# Editing a nanobody against an Rrf2 family transcriptional regulator

The target was an Rrf2 family transcriptional regulator from Planctomycetota, possibly a single domain of it.

Target sequence: MKDIVVDLIRRDTDYAFRFMAQLTGAYSGGGRLSARVLAKDNEVSYSLACKILQKLAGAGLVESTMGPKGGFRLAKNPETIEFKQIIEAVQGPVSVNKCLMGDYQCPLKGKCPAHPKMAVLQSQINGYLKKLTLQEFISGE

Starting nanobody, numbered sequentially rather than by an antibody scheme: QVQLQESGGGLVQAGGSLRLSCAASGSIRGADFVTWYRQAPGKQREWVATMYKSGSIVYASSVEGRFTLSRDNAKNTVYLQMNSLKPEDTAVYYCNLLWRFVLYWGQGTQVTVSS

Co-folded model of the target and the binder:
């Protein structure tokens, strides 16, 4: 029997955290980084970086500008950007299991003894992810 | 854990030059960025310039053309060369860097530009 380790935070979301952290560097001055620089600095393909940045932009977490001095910057203050928002933009909500997902029909609907306890665990995870901001994450506190 | 120490501040006449140093206890080649800020008394902290891991540099419009960032990886030090200084550049200058998702700050160095 092979043991399986399951990551709650997918690889693309991990890259998104790295991009967001890097973009804090010149946020106060409106500084921008191109997708190519973000990809190079984080050892990610240009194609994947663009995909991730488009998801972050679609969620209102980054802004893009076209042109020779174009690129990406944080759309709002790092103190207001929740980890939950970054995760959901890239991979969708983190769920403890399928029975807690709104679009999933659990075979044990209404009869599952674990469901109430898993719902509490899910609530705790969601609460922490909402409480942790990008600024707090990079401050080391 | 990275420790930062700024140095090179002092008193200089308008039109003069200073070079600030931000010395790190560890390798700055691994840092995602190094940033200089400044804060004058009674004012909000102002972003000055950022150097990214790739070597890309962005300057605030108020200092572009007068200030130059550089780094010496062997000495784990980032330099801010400040030319054509104005009284408006008077402030405490701080560096910070992002390394392994943690933002480290220096203690600051005073720059005073007299008219």
């Amino acid at each position: 029997m092979k043991d399986i380790v399951v990551d709650l935070i997918r690889r693309d979301t991990d890259y998104a955290f790295r991009f967001m952290a890097q973009l804090t560097g010149a946020y106060s001055g409106g500084g921008r980084l191109s997708a190519r620089v973000l990809a190079k600095d984080n050892e990610v393909s240009y194609s994947l970086a663009c995909k991730i940045l488009q998801k972050l932009a679609g969620a209102g977490l980054v802004e893009s500008t076209m042109g020779p001095k174009g690129g990406f910057r944080l759309a709002k203050n790092p103190e207001t950007i929740e980890f939950k928002q970054i995760i959901e933009a890239v991979q969708g909500p983190v769920s403890v299991n399928k029975c807690l997902m709104g679009d999933y029909q659990c075979p044990l609907k209404g009869k599952c003894p674990a469901h109430p306890k898993m719902a509490v665990l899910q609530s705790q995870i969601n609460g922490y992810l909402k409480k942790l901001t990008l600024q707090e994450f990079i401050s080391g506190e | 854990q990275v420790q930062l120490q700024e140095s090179g501040g002092g008193l200089v006449q308008a039109g003069g030059s200073l070079r600030l140093s931000c010395a790190a206890s560890g390798s700055i080649r691994g840092a995602d960025f190094v940033t200089w800020y400044r804060q004058a008394p009674g004012k909000q902290r102002e972003w000055v310039a950022t150097m990214y891991k790739s070597g890309s540099i962005v300057y605030a419009s108020s200092v572009e053309g007068r200030f130059t960032l550089s780094r010496d990886n062997a000495k784990n030090t980032v330099y801010l060369q400040m030319n054509s200084l104005k009284p408006e550049d008077t402030a405490v200058y701080y560096c910070n860097l992002l390394w392994r998702f943690v933002l480290y700050w220096g203690q600051g160095t005073q720059v005073t530009v007299s008219s």

All structures and binding effects described here were predicted by computation, not measured.

## Round 1: F33V

The binder's F33, in CDR1, lay against the target's helical Q22 and G25. Following F33V, the binder was predicted to bind far more weakly than the starting design. No reliable complex emerged. Glycine leaves a helix's backbone exposed, and valine was probably too small to cover it.

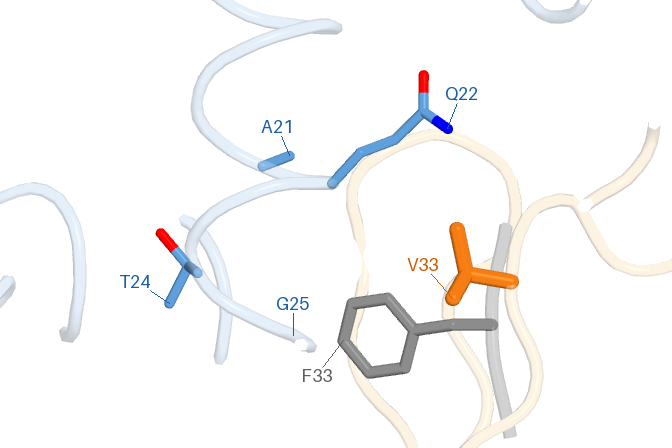
F33V beside target Q22 and G25, with the old side chain gray, the new one orange and target residues blue. Throughout, dashed lines are the polar contacts of just the one model drawn; the text goes by what most predictions agree on, which may be fewer bonds.

## Round 2: T35I, T50S, S56L and L98P

Binder T35 and T50 both hydrogen-bonded to the backbone of target G25, while S56 grazed target V37 and L98 touched target A21 and I138. Prediction placed these edits far below the working design, still the starting sequence. The binding mode became uncertain. Isoleucine lacks threonine's hydroxyl and proline can distort a strand, but neither edit was isolated.

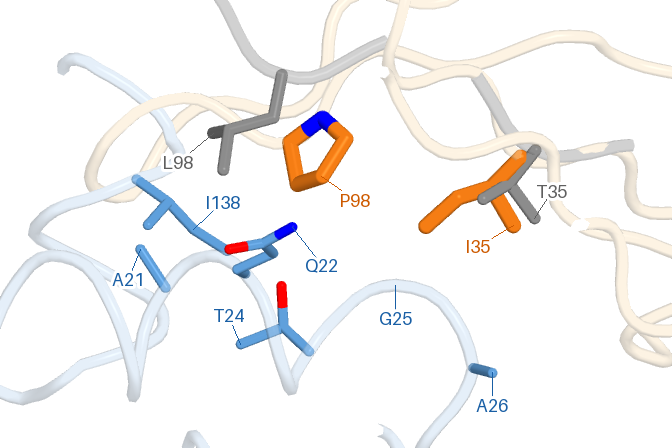
L98P and T35I overlaid on the earlier pose, near target A21, G25 and I138.

## Round 3: Y52L

In CDR2, binder Y52 rested on target Q22 and L33 and hydrogen-bonded to the backbone of target A26. The Y52L variant showed greatly reduced predicted binding. It could not be placed reliably, suggesting that a hydrophobic side chain alone was insufficient here.

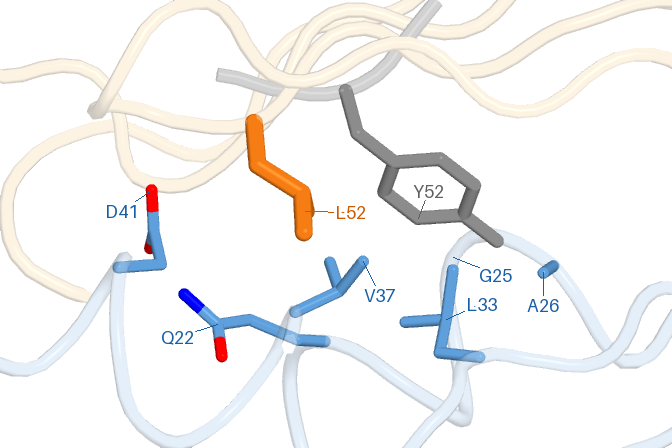
Y52L near target Q22, A26 and L33.

## Round 4: Y52F

This edit kept the ring that met target Q22 and L33 but removed its hydroxyl. Following Y52F, modelled binding was much weaker, with no dependable complex. The hydroxyl apparently mattered, though not necessarily through the A26 bond alone.

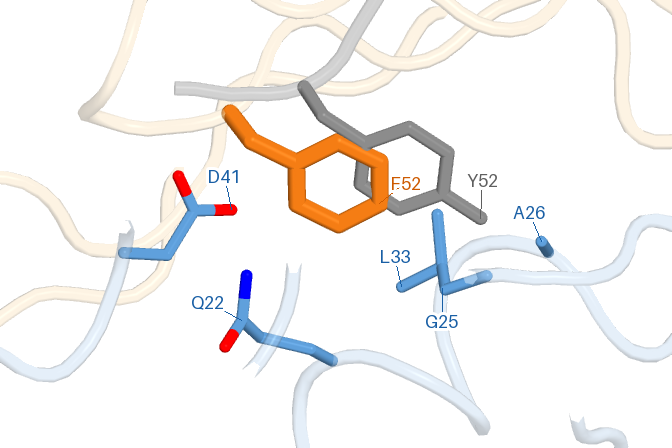
Y52F near target Q22, A26 and L33.

## Round 5: Y52D

A short, charged side chain replaced the same tyrosine beside target Q22, A26 and L33. Computation put Y52D far below the working design, again without a settled orientation. Together, the three replacements suggested that the site needed both tyrosine's ring and its polar tip.

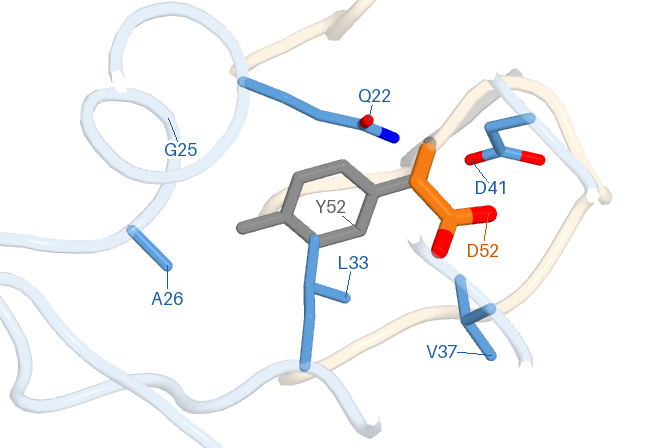
Y52D overlaid on the earlier pose, near target Q22, A26 and L33.

## Round 6: D32Q, F33Y, T50S and L103W

Binder D32 brushed target Q22, F33 covered target Q22 and G25, T50 bonded to target G25, and L103 met target I138 through packing and a backbone hydrogen bond. The variant showed sharply reduced predicted binding. With no trustworthy complex, the loss could not be traced to one edit.

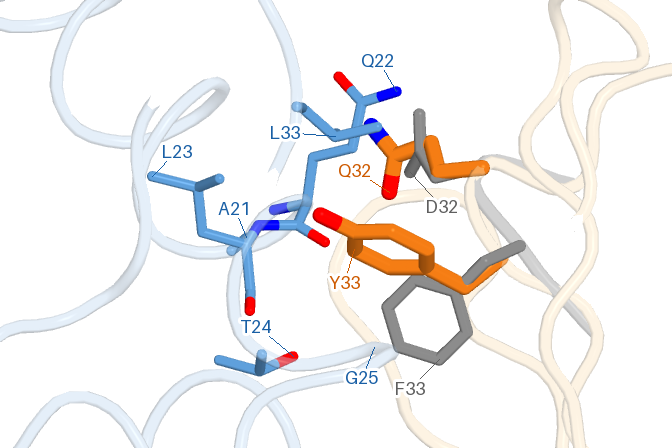
F33Y and D32Q overlaid on the earlier pose, near target Q22, T24 and G25.

## Round 7: F33R, T35V, S56R and F101Y

Binder F33 and T35 both met target G25, S56 skimmed target V37, and F101 in CDR3 nestled against target F17, R18, A21 and F137. Following these edits, the binder was expected to bind far more weakly, and its placement was unresolved. Losing the ring at 33 or the hydroxyl at 35 may have contributed.

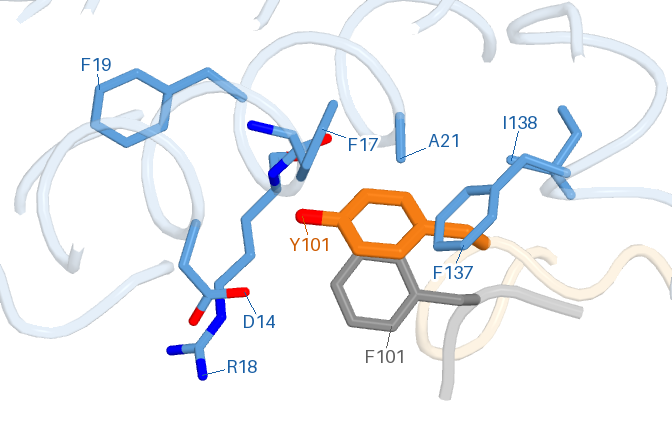
F101Y overlaid on the earlier pose, among target F17, R18, A21 and F137.

## Round 8: F33Y

This edit added a hydroxyl to the binder ring lying over target Q22 and G25. Prediction placed F33Y far above the working design, and it was carried forward.

Y33 kept both contacts and also touched and hydrogen-bonded to target T24, the likely source of the gain. Binder S54 reached target K40, while binder Y52 lost its bond to A26, which was therefore dispensable here. The loss in round 6 probably arose from the accompanying edits.

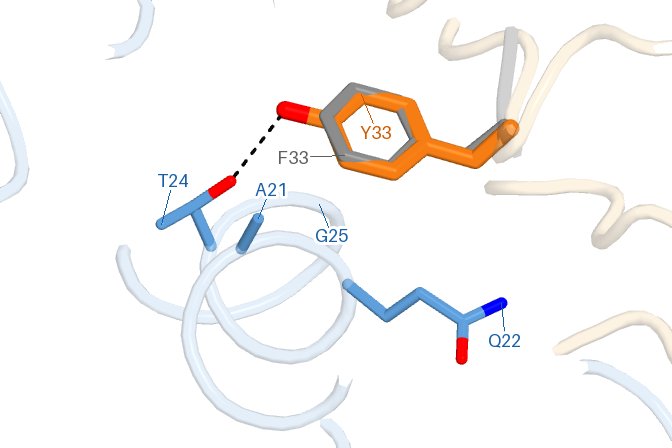
F33Y beside target Q22, T24 and G25.

## Round 9: T35Q

Binder T35 hydrogen-bonded to the backbone of target G25. The T35Q variant showed essentially unchanged predicted binding and was not kept. Glutamine preserved the bond. Binder T50 lost its hold on G25, but binder Y52 gained bonds to the backbones of target G25 and G30, changes that may have offset each other.

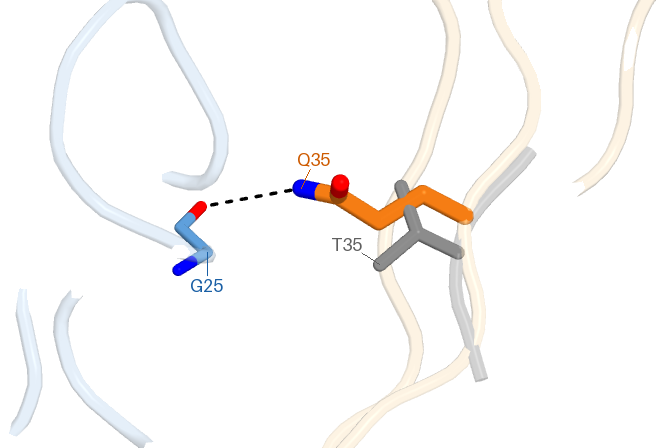
T35Q beside target G25.

## Round 10: D32E

Binder D32 had only marginal contact with target Q22. Following D32E, computed binding was about as strong as before, and aspartate stayed. The backbone of E32 hydrogen-bonded to Q22, while binder S54 lost target K40. The longer side chain seemed to add little.

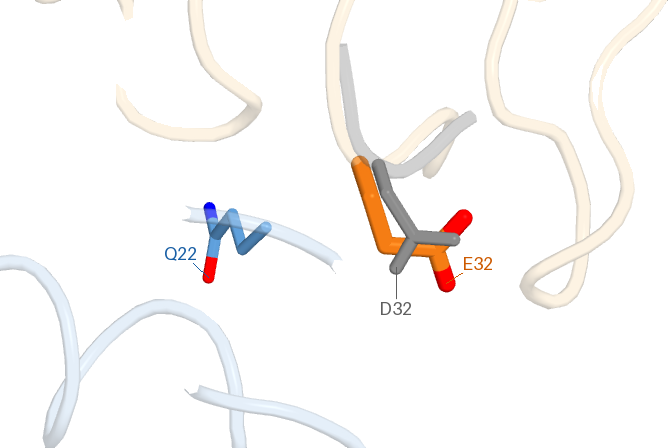
D32E beside target Q22.

## Round 11: V58L

Binder V58, in CDR2, only just reached the target's loop residues G31 and R32. Modelling placed V58L above the working design, and it was adopted. Leucine settled against G31, its extra length probably closing a gap, although binder K53 lost contact with target D41.

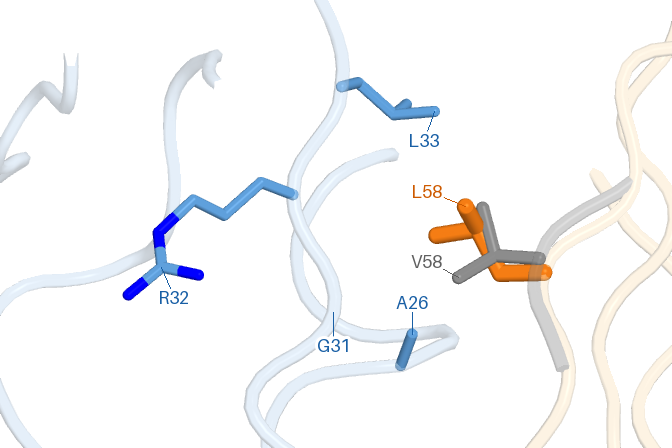
V58L near target G31, R32 and L33.

## Round 12: L58F

A ring replaced the binder leucine resting on target G31. The L58F variant showed reduced predicted binding, so leucine remained. F58 added contact with target L33, and binder Y52 regained its A26 bond. However, binder S54 lost target K40 and one bond to target D41, and binder S56 lost target V37. The extra bulk may have shifted CDR2 away from that helix.

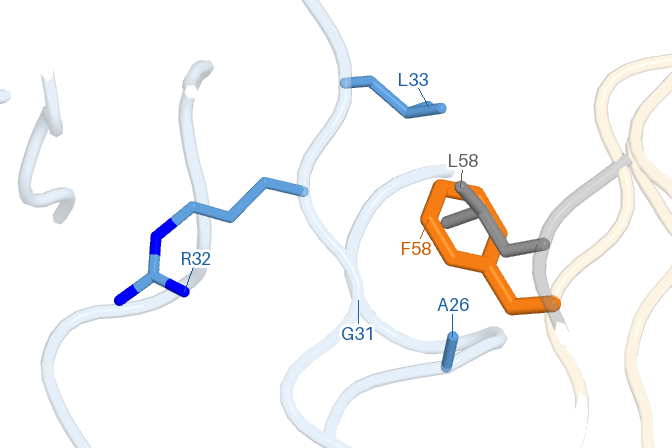
L58F near target G31 and L33.

## Round 13: Y52Q, S54T, L58M and F101Y

Binder Y52 touched target Q22 and L33, S54 met target K40 and bonded twice to D41, L58 covered target G31, and F101 sat in the target patch around R18 and F137. Following these edits, predicted binding was much weaker, without a credible complex. Losing Y52 was a plausible cause, given rounds 3 to 5, but was not isolated.

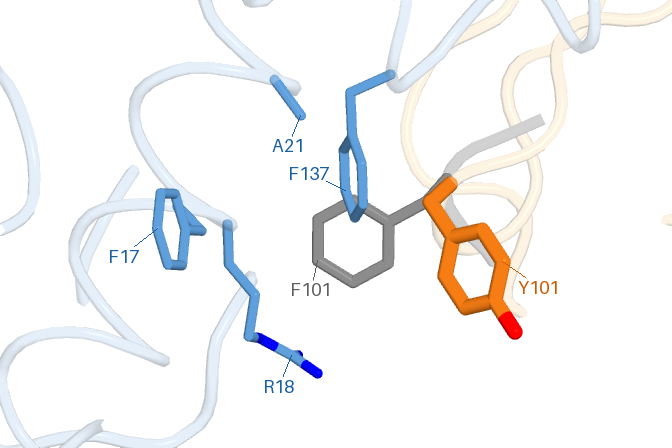
F101Y overlaid on the earlier pose, near target F17, R18, A21 and F137.

## Round 14: V102R

In the working design, CDR3 residue V102 grazed target I138. Computation put V102R about level with that design, and it was not adopted. Arginine only brushed target I138 and S139, suggesting a tolerant position at the rim.

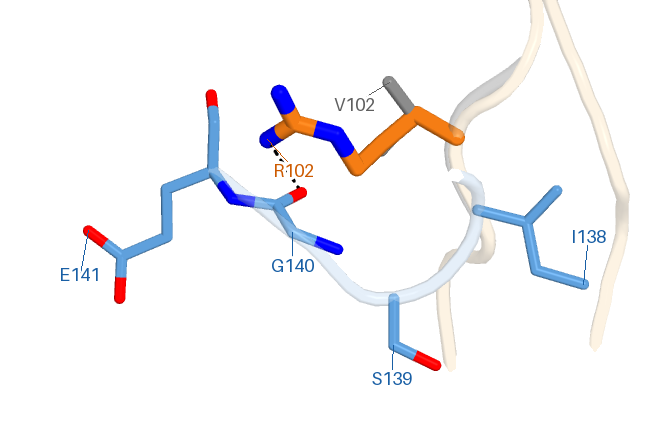
V102R near target I138, S139 and G140.

## Round 15: I28V, S56V, F101L and V102R

Binder I28 had no stable target contact, S56 touched target V37, F101 met target F17, R18, A21 and F137, and V102 skirted target I138. The variant showed improved predicted binding, and all four edits were carried forward.

V28 still made no steady contact, and V56 offered V37 a nonpolar partner, a plausible benefit. L101 kept only R18 and F137, while R102 lay against target G140. Binder K53 regained target D41, and binder S54 lost target K40. V102R had been neutral alone, so the gain probably depended on the other edits, though none could be credited individually.

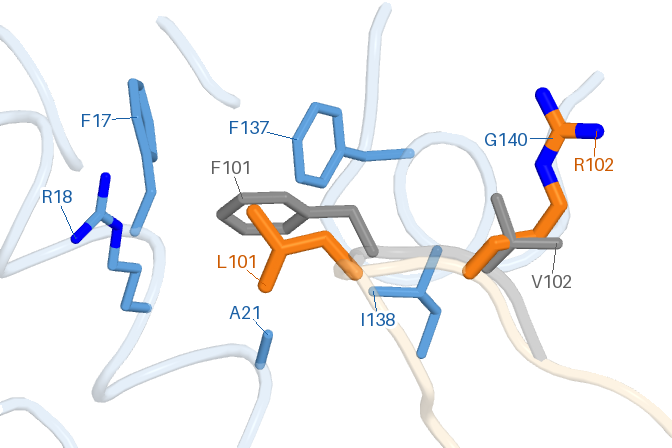
F101L and V102R near target R18, F137 and G140.

## Round 16: Y33F, V56I, L101Y and L103I

Binder Y33 hydrogen-bonded to target T24, while V56 touched target V37, L101 target R18 and F137, and L103 target I138. Following these edits, the binder was predicted to bind far more weakly, and none was kept. Packing largely persisted, Y101 added target F17, and binder Y52 bonded to target A26 again. F33 could not bond to T24, however, a likely contributor in light of round 8.

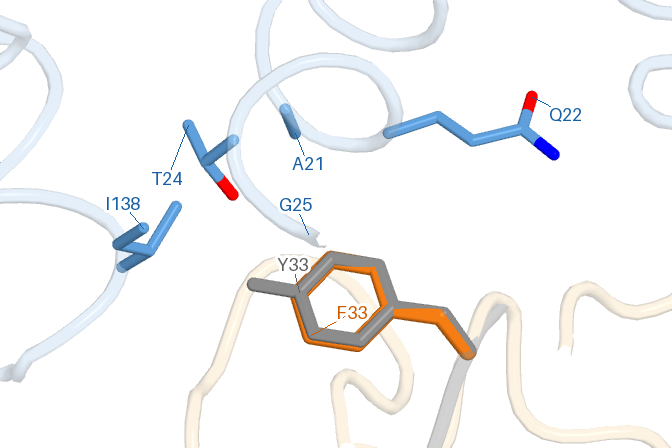
Y33F beside target Q22, T24 and G25.

## Round 17: L103Y

Binder L103 lay against target I138, and their backbones shared a hydrogen bond. Prediction placed L103Y far below the working design. Tyrosine kept both interactions and reached target S139, and binder Y52 gained a bond to the backbone of target Q22. But binder Y33 lost target T24 entirely, and binder T35 lost its bond to target G25. The larger ring may have tilted the nanobody off these anchors.

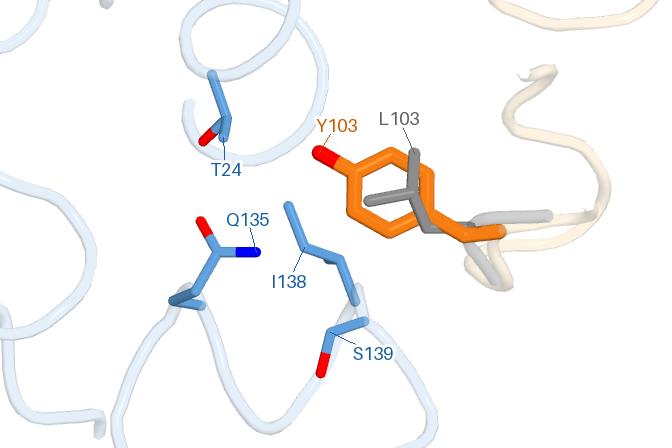
L103Y near target T24, I138 and S139.

## Round 18: D32T, S54R, L98M and L103F

Binder D32 brushed target Q22, S54 bonded twice to target D41, L98 touched target A21 and I138, and L103 also held I138. The variant showed greatly reduced predicted binding and had no well-defined complex. A ring at 103 or loss of the serine at 54 could have been responsible, but the effects were inseparable.

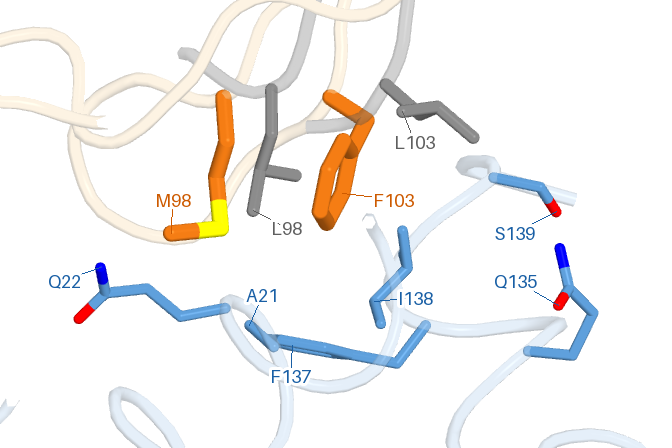
L103F and L98M near target A21, F137 and I138.

## The final design and what this target wants

The best design came from round 15 and carried I28V, F33Y, S56V, V58L, F101L and V102R. Its interface was confidently modelled, and its predicted binding far exceeded that of the start.

Final sequence: QVQLQESGGGLVQAGGSLRLSCAASGSVRGADYVTWYRQAPGKQREWVATMYKSGVILYASSVEGRFTLSRDNAKNTVYLQMNSLKPEDTAVYYCNLLWRLRLYWGQGTQVTVSS

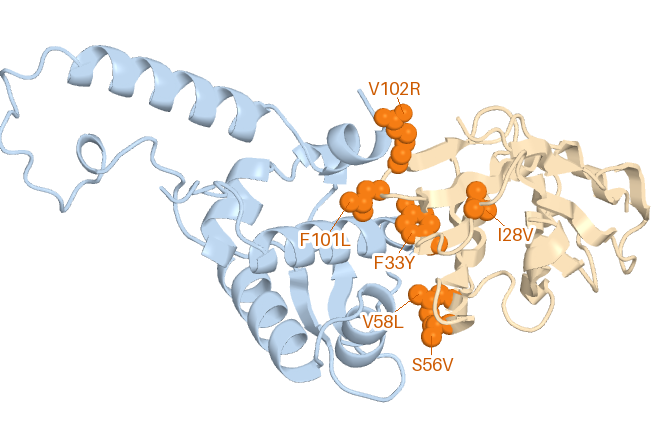
The final complex, with the target pale blue, the binder pale orange and side chains differing from the start as orange spheres.

The predictions favored a binder centered on the target helix bearing Q22, T24 and G25. This called for tyrosine at binder position 33, covering the helix and bonding to T24, and tyrosine at 52, against target Q22 and L33. Binder T35 and T50 supplied hydrogen bonds to the G25 backbone, with glutamine tolerated at 35, and framework W47 covered target A26 and G29.

Around this center, the predictions favored moderately sized nonpolar side chains: leucine at binder 58 against target G31, and leucine at 103 against target I138. The best design also had L98 against target A21 and I138, V56 against target V37, L101 against target R18 and F137, and S54 bonded to target D41, although none of these positions was tested alone. Binder positions 32 and 102 accepted the single edits tried.

The predictions argued against replacing either tyrosine and against introducing rings at 58 or 103, where added local contact came at the expense of hydrogen bonds elsewhere.